The target was the acylphosphatase of Xanthomonas euvesicatoria pv. vesicatoria.

Target sequence: MQAARFVVSGVVQGVWYRASTRQRAVALGLVGHARNQADGSVEVVAAGSAAALDALEAWLWQGPPAATVAAVTRTACAVPPTEDFVTG

Starting minibinder sequence: LFERIARALERAARRRDRATVKRILRVLVEMRGDRPATDERVDRIVDRFMGAVAAGDKDAFEDIRRFTRDALEAASQ

Here is the predicted structure of the unmutated complex.
């Protein structure tokens, strides 16, 4: 099990990006969170298989229909101590 | 103003009135003006919003308020 932190920029708040990310992450078997940041970006922390993380990353570049994704940056991080995926 | 529009969307979504949600969201998408408000795109946005409400996603209504405010701000330019 590994974890990654993604920071997503663009028109990504107020467009159900967090809810859509949760839905995709749950379908991929990932745990973690998606949170709005003060600078307008969305932080996504996800943990699971490498294949699931790669699939999530590819989807994050697309996003939900109302979003315009300008960038997705990925860094390694510690596995969060959660067993679900939440938004905030 | 945008609070009144956002509350109308919230009420319609809670009573599962998709037609009212779609009518209001189409107007808001058109006001943003960044991409075409085709029936297909509007339907996908409606489904995303109502799906988030049905799943109990606590951020669904926060996002509708932000979406509404951004649309009105774009139109005022």
């Amino acid at each position: 099990m590994q974890a990654a932190r993604f920071v997503v920029s663009g028109v990504v708040q107020g467009v159900w990006y967090r809810a859509s990310t949760r839905q995709r992450a749950v379908a991929l078997g990932l745990v973690g969170h998606a949170r709005n940041q003060a600078d307008g970006s969305v932080e996504v922390v996800a943990a699971g298989s490498a294949a699931a993380l790669d699939a999530l990353e590819a989807w994050l570049w697309q996003g939900p229909p109302a979003a315009t994704v300008a960038a997705v940056t990925r860094t390694a991080c510690a596995v969060p101590p959660t067993e679900d995926f939440v938004t905030g | 103003l945008f609070e009144r529009i956002a509350r109308a969307l919230e009420r319609a979504a809670r009573r599962r009135d998709r037609a009212t949600v779609k009518r209001i969201l189409r107007v808001l998408v058109e006001m943003r003006g960044d991409r075409p408000a085709t029936d297909e795109r509007v339907d996908r946005i409606v489904d995303r919003f109502m799906g988030a409400v049905a799943a109990g996603d606590k951020d669904a209504f926060e996002d509708i308020r932000r979406f509404t405010r951004d649309a009105l701000e774009a139109a005022s330019q």

All structures and outcomes here were computed, and none was confirmed by experiment.

## Mutant 1

Asp59Tyr + Asp63Asn made the modelled interaction far weaker than in the starting design, which remained the parent (the best design so far). Both aspartates sat on binder helix 4 and formed salt bridges with target Arg18. Asp59 also hydrogen-bonded to target Thr87 and Gly88, and Asp63 to the backbone of target Trp16. The mutant could not be placed reliably on the target, plausibly because two neutral side chains no longer complemented the arginine's positive charge.

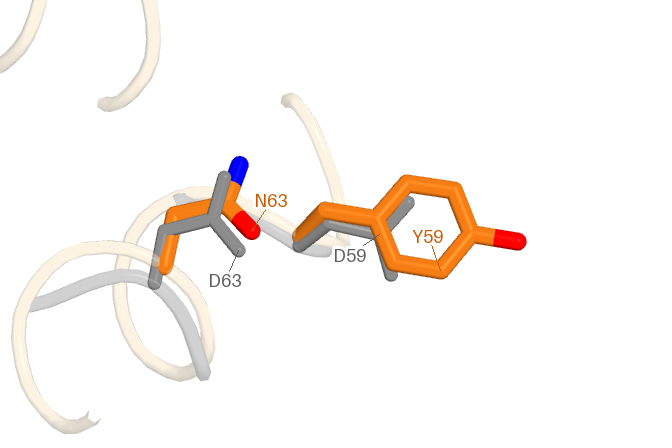
Asp63Asn and Asp59Tyr are shown with the old binder overlaid on the new pose, old side chains gray and new ones orange; target residues, otherwise blue, are too distant to draw. The close-ups each come from a single predicted structure, whose polar contacts are dashed; the description keeps to bonds found in a majority of the models.

## Mutant 2

With Asp57His + Ala60Trp, the modelled interaction became much weaker. In the parent, loop residue Asp57 rested against target Ala19, while the backbone of Ala60 hydrogen-bonded to target Trp16. A backbone bond requires close approach, so a bulky tryptophan may not have fitted. The new pose was uncertain, however, and neither edit could be singled out.

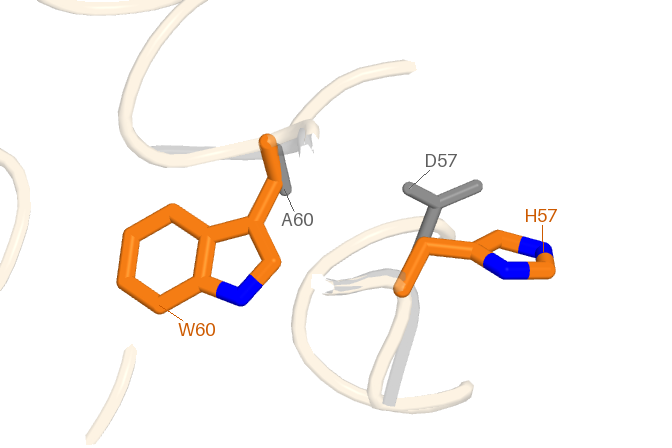
Asp57His and Ala60Trp appear with the old binder superimposed on the new pose and no target residue within drawing range.

## Mutant 3

Asp57Arg + Asp63Tyr greatly weakened the modelled interaction and left no dependable pose. Binder Asp63 had lain against target Gly14 and Trp16 while pairing with Arg18, a role that a large, uncharged ring would probably fill poorly. The new arginine may also have been repelled by nearby target Arg22.

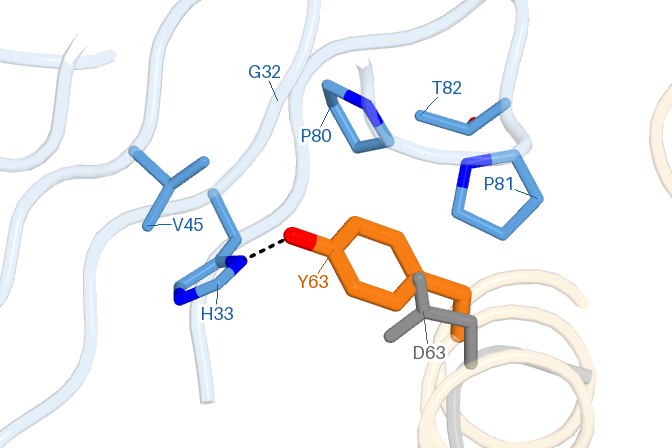
Asp63Tyr is shown near target Gly32, His33, Val45, Pro80, Pro81 and Thr82, with the old binder overlaid on the new pose.

## Mutant 4

Arg35Trp + Ala60Tyr also gave a far weaker modelled interaction. From a binder loop, Arg35 had hydrogen-bonded to the backbone of target Pro65 and Ala67, and tryptophan has less reach and fewer donor groups. Position 60 again received a ring where space seemed limited. Without a trustworthy pose, both explanations remained inferences.

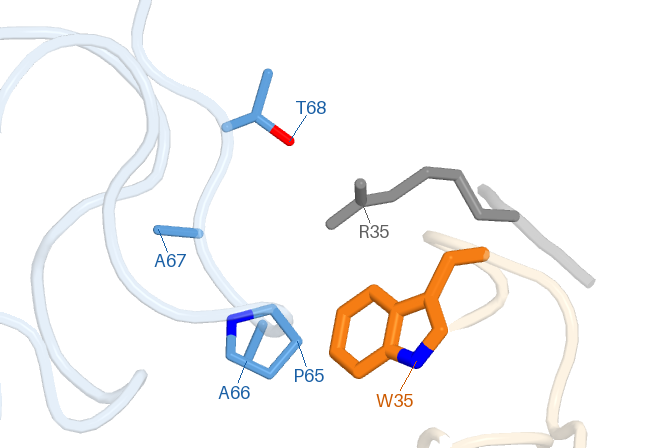
Arg35Trp is shown beside target Pro65, Ala66, Ala67 and Thr68.

## Mutant 5

After Arg35Gly + Arg48Met + Arg66Glu, the modelled interaction was weaker. Gly35 made no lasting contact. On binder helix 3, Met48 lay against target Trp16, Ser20, Pro64 and Pro65 but lacked the arginine's hydrogen bonds to Ser20 and Gln23. On helix 4, Glu66 still touched target Gln13 and Gly14 but lost the bond to Gln13. Added packing, including binder Phe67 against target Val15, apparently did not make up for the missing hydrogen bonds.

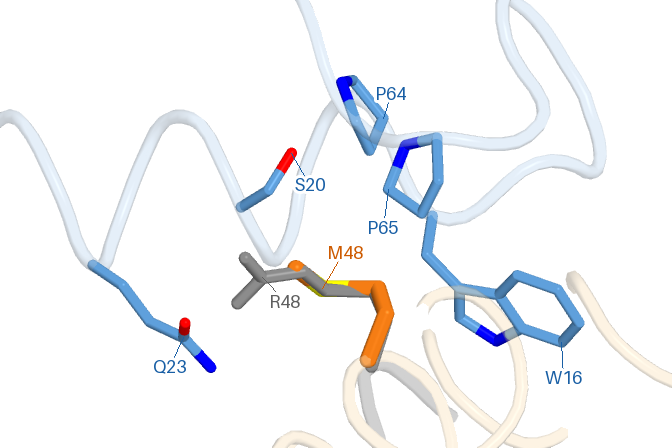
Arg48Met is drawn with target Trp16, Ser20, Gln23, Pro64 and Pro65.

## Mutant 6

Arg35Phe + Asp59Tyr weakened the modelled interaction sharply, and the binder's placement became uncertain. A phenylalanine side chain could not reproduce Arg35's hydrogen bonds to the target backbone, nor could tyrosine form a salt bridge with target Arg18. Either loss might have contributed.

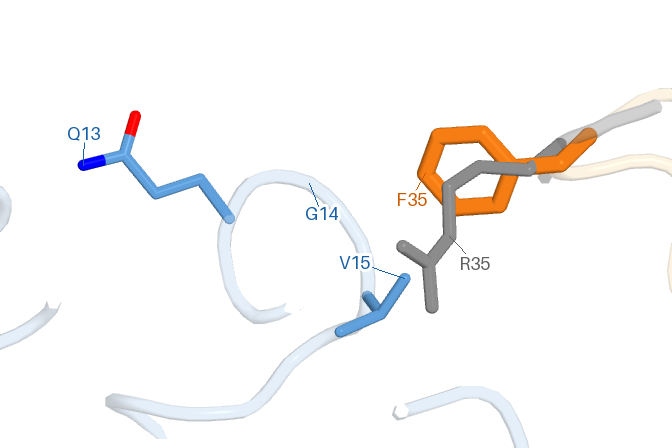
Arg35Phe appears near target Gln13, Gly14 and Val15, with the old binder superimposed on the new pose.

## Mutant 7

Glu30Arg + Ala60Val produced a weaker modelled interaction. Position 30, on binder helix 2, had no consistent target contact before or after. Val60 kept its backbone bond to target Trp16, but binder Ile64 lost its packing against that residue, while Phe67 gained contact with target Gly14. Even valine's modest bulk may have disturbed the fit, although an indirect effect of the charge reversal could not be excluded.

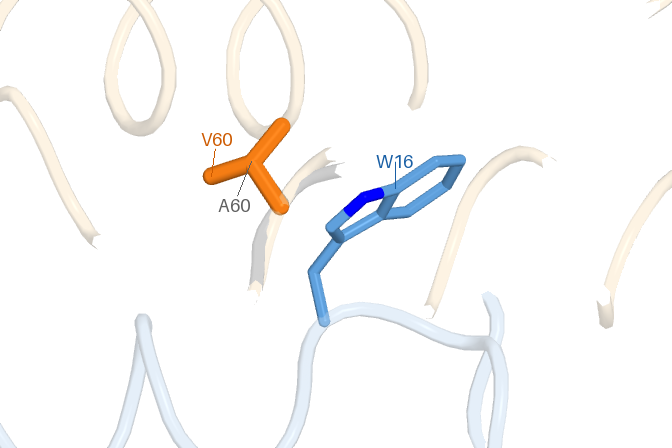
Ala60Val is shown next to target Trp16.

## Mutant 8

Arg44Ala + Ala52Leu + Asp57Glu made the modelled interaction far stronger, and this mutant became the parent. On binder helix 3, Ala52 had only grazed target Trp16 and Ala19, whereas the larger, hydrophobic leucine packed against both and reached Gln23. Glu57, one methylene longer than aspartate, kept contact with target Ala19 and added a salt bridge to Arg22. Ala44 still met target Pro65, though binder Arg35 lost its bond to that proline's backbone. Better filling and a new charge pair were plausible causes, but no edit was tested alone.

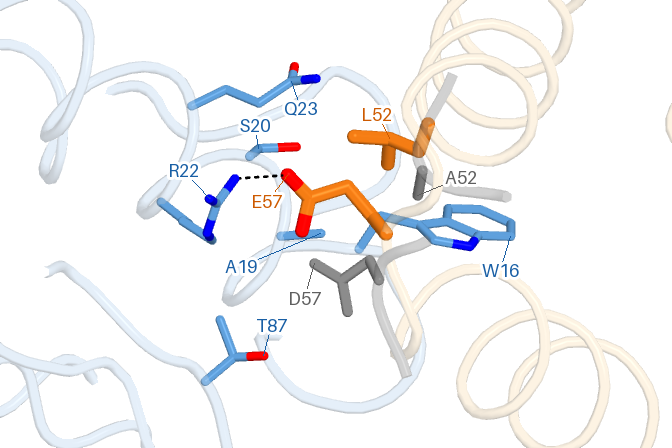
Asp57Glu and Ala52Leu are drawn with target Trp16, Ala19, Ser20, Arg22, Gln23 and Thr87.

## Mutant 9

Arg35Gln + Phe49Gly + Asp59Ser left the modelled interaction much weaker than in the new parent. Gln35 hydrogen-bonded to target Pro65, Ala67 and Thr68, and binder Arg32 gained a bond to the backbone of target Ala66. However, Gly49 removed the helix 3 ring that had rested against target Trp16, and Ser59 gave up the salt bridge to target Arg18 and the bond to Thr87. These central losses probably outweighed the gains at the edge.

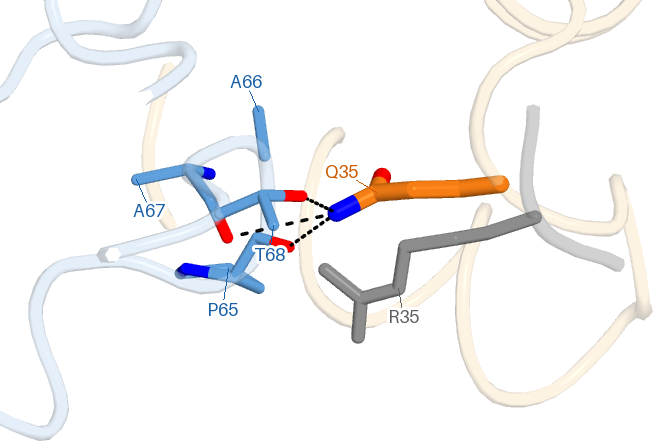
Arg35Gln is shown alongside target Pro65, Ala66, Ala67 and Thr68.

## Mutant 10

With Arg41Val + Leu52Ile + Phe67Gln, the modelled interaction got far weaker, and no reliable pose emerged. Binder Arg41 had only brushed target Pro65 and Ala66, but Leu52 and Phe67 both packed against target Trp16, with Phe67 also covering Val15. Polar glutamine would suit that hydrophobic patch poorly, and isoleucine, which branches nearer the backbone, might not have fitted as leucine did.

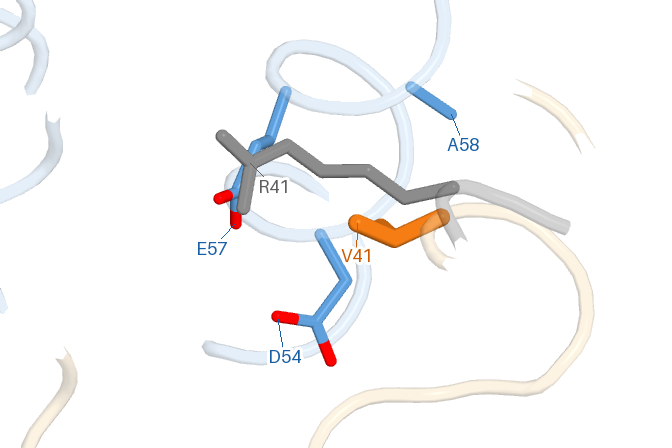
Arg41Val appears near the target's Asp54, Glu57 and Ala58, with the old binder overlaid on the new pose.

## Mutant 11

Ala60Tyr + Asp63Trp caused a large weakening of the modelled interaction. Both original binder residues had hydrogen-bonded to target Trp16, and Asp63 had also paired with target Arg18. The new pose was too uncertain to interpret, but the outcome agreed with earlier hints that this stretch of helix 4 had little room for rings.

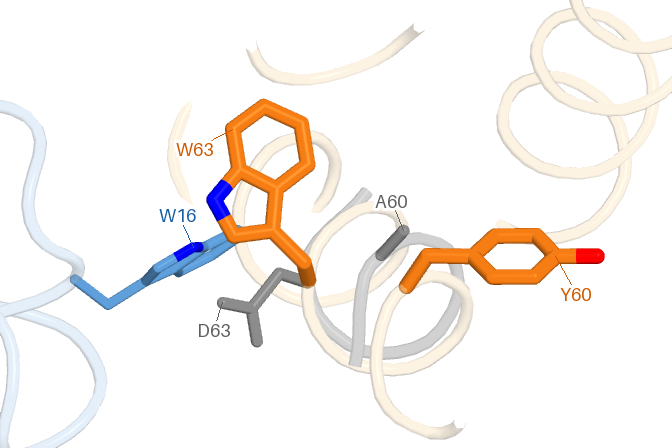
Asp63Trp and Ala60Tyr are shown with target Trp16, the old binder superimposed on the new pose.

## Mutant 12

Phe49Gln + Ala55Val + Glu57Ser made the modelled interaction much weaker, with no well-defined placement. The edits removed an aromatic partner of target Trp16 and the charge that paired with target Arg22. Binder Ala55 had scarcely reached target Gln23, so valine's part was unclear. As in mutant 9, losing Phe49 was a reasonable but unproven explanation.

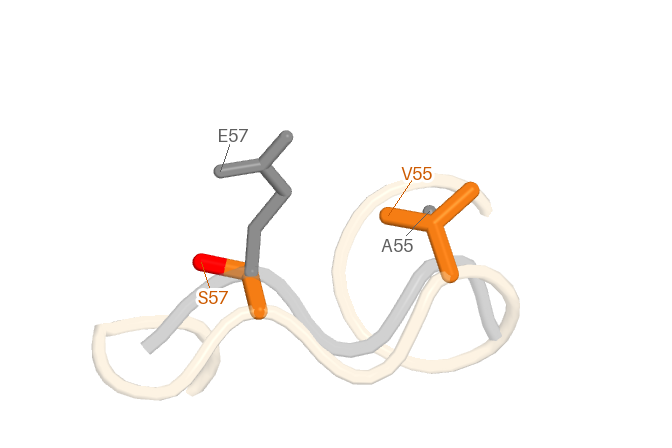
Glu57Ser and Ala55Val are shown with the old binder overlaid on the new pose and no target residue near enough to draw.

## Mutant 13

Glu57Thr + Arg66His weakened the modelled interaction only slightly. Thr57 lost the salt bridge to target Arg22, and His66 lay against target Gln13 and Gly14 without the former hydrogen bond. Elsewhere, binder Arg48, Leu52 and Asp59 lost, respectively, a hydrogen bond to target Ser20, packing with Gln23 and the salt bridge to Arg18. Binder Arg41 gained a bond to the backbone of target Pro65, but the contacts did not readily explain so mild a result.

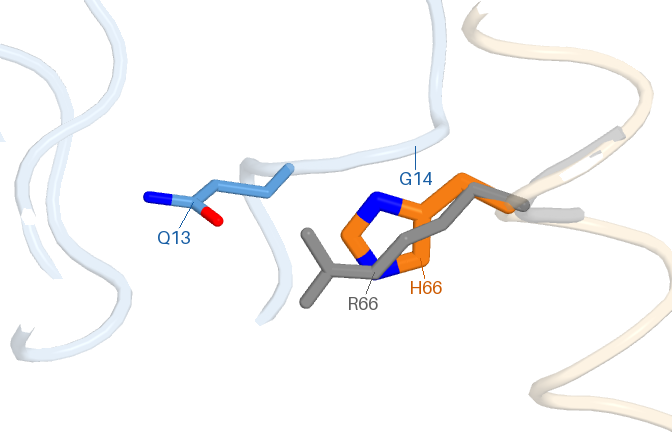
Arg66His is drawn beside target Gln13 and Gly14.

## Mutant 14

Arg41Tyr + Glu57Asp strengthened the modelled interaction, and both edits passed into the parent. Tyr41, on binder helix 3, merely skimmed target Pro65 and Ala66, as arginine had, while the shorter Asp57 lost the salt bridge to target Arg22. Binder Arg32 and Lys58 gained hydrogen bonds to target Ala66 and Thr87, and Arg48 gained packing against target Trp16. Meanwhile, binder Arg35, Ile45 and Leu52 lost contacts with target Ala67, Pro65 and Gln23, respectively. The edited residues' own contacts did not explain the gain; a small shift across the interface may have contributed.

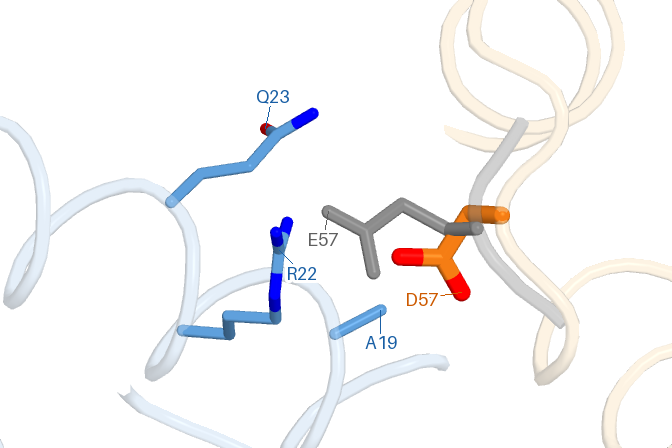
Glu57Asp is shown with target Ala19, Arg22 and Gln23.

## Mutant 15

After Asp57Glu + Ile64Ala, the modelled interaction got stronger, and the edits were kept. Glu57 regained the salt bridge to target Arg22 and lay against Ala19 and Gln23. On binder helix 4, Ala64 hardly reached target Trp16, where isoleucine had packed. Binder Ile45 and Leu52 recovered their contacts with target Pro65 and Gln23, while Arg48 lost its links to target Trp16 and Gln23, and Lys58 lost a bond to target Thr87. The restored charge pair may have helped, or the smaller residue may have let the helices settle; the two could not be separated.

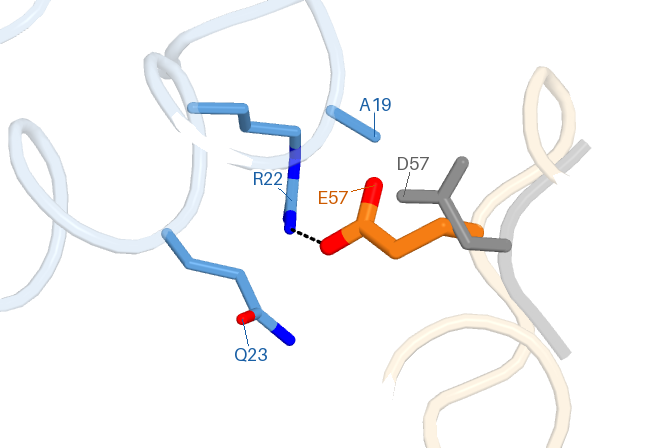
Asp57Glu is drawn beside target Ala19, Arg22 and Gln23.

## What the predictions favored

Mutant 15 was the best design overall. It carried Arg41Tyr + Arg44Ala + Ala52Leu + Asp57Glu + Ile64Ala relative to the start, and its modelled interaction was far stronger, with a confidently predicted interface.

Final sequence: LFERIARALERAARRRDRATVKRILRVLVEMRGDRPATDEYVDAIVDRFMGLVAAGEKDAFEDARRFTRDALEAASQ

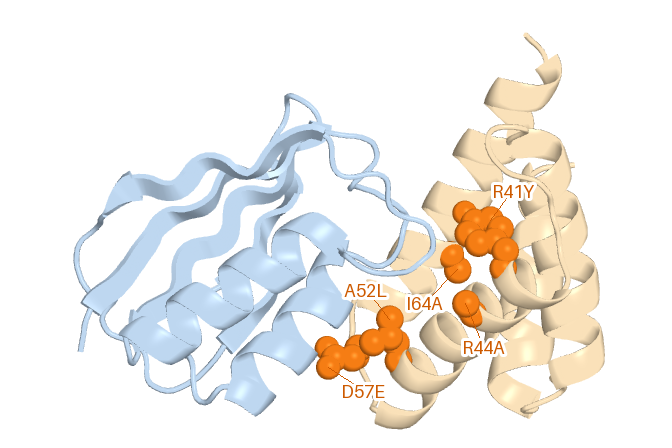
The whole final complex shows the target in pale blue and the binder in pale orange, with side chains that differ from the start as orange spheres.

Because edits always came in groups, these preferences were inferred from patterns. The predictions favored hydrophobic cover for target Trp16 from binder Ile45, Phe49, Leu52 and Phe67. They also favored acidic side chains at binder positions 59, 62 and 63 facing target Arg18, although Glu62 was never varied. A small alanine suited position 60, whose backbone bonded to target Trp16.

Around this core, binder Arg32, Arg48 and Arg66 supplied hydrogen bonds to target Ala66, Ser20 and Gln13, and alanine sufficed at binder positions 44 and 64. Glutamate at 57 reached target Arg22, though mutant 14 showed that this salt bridge was dispensable. The predictions argued against enlarging position 60, neutralizing 59 or 63, replacing the rings at 49 or 67 with tiny or polar residues, and trading several hydrogen bonds for packing alone.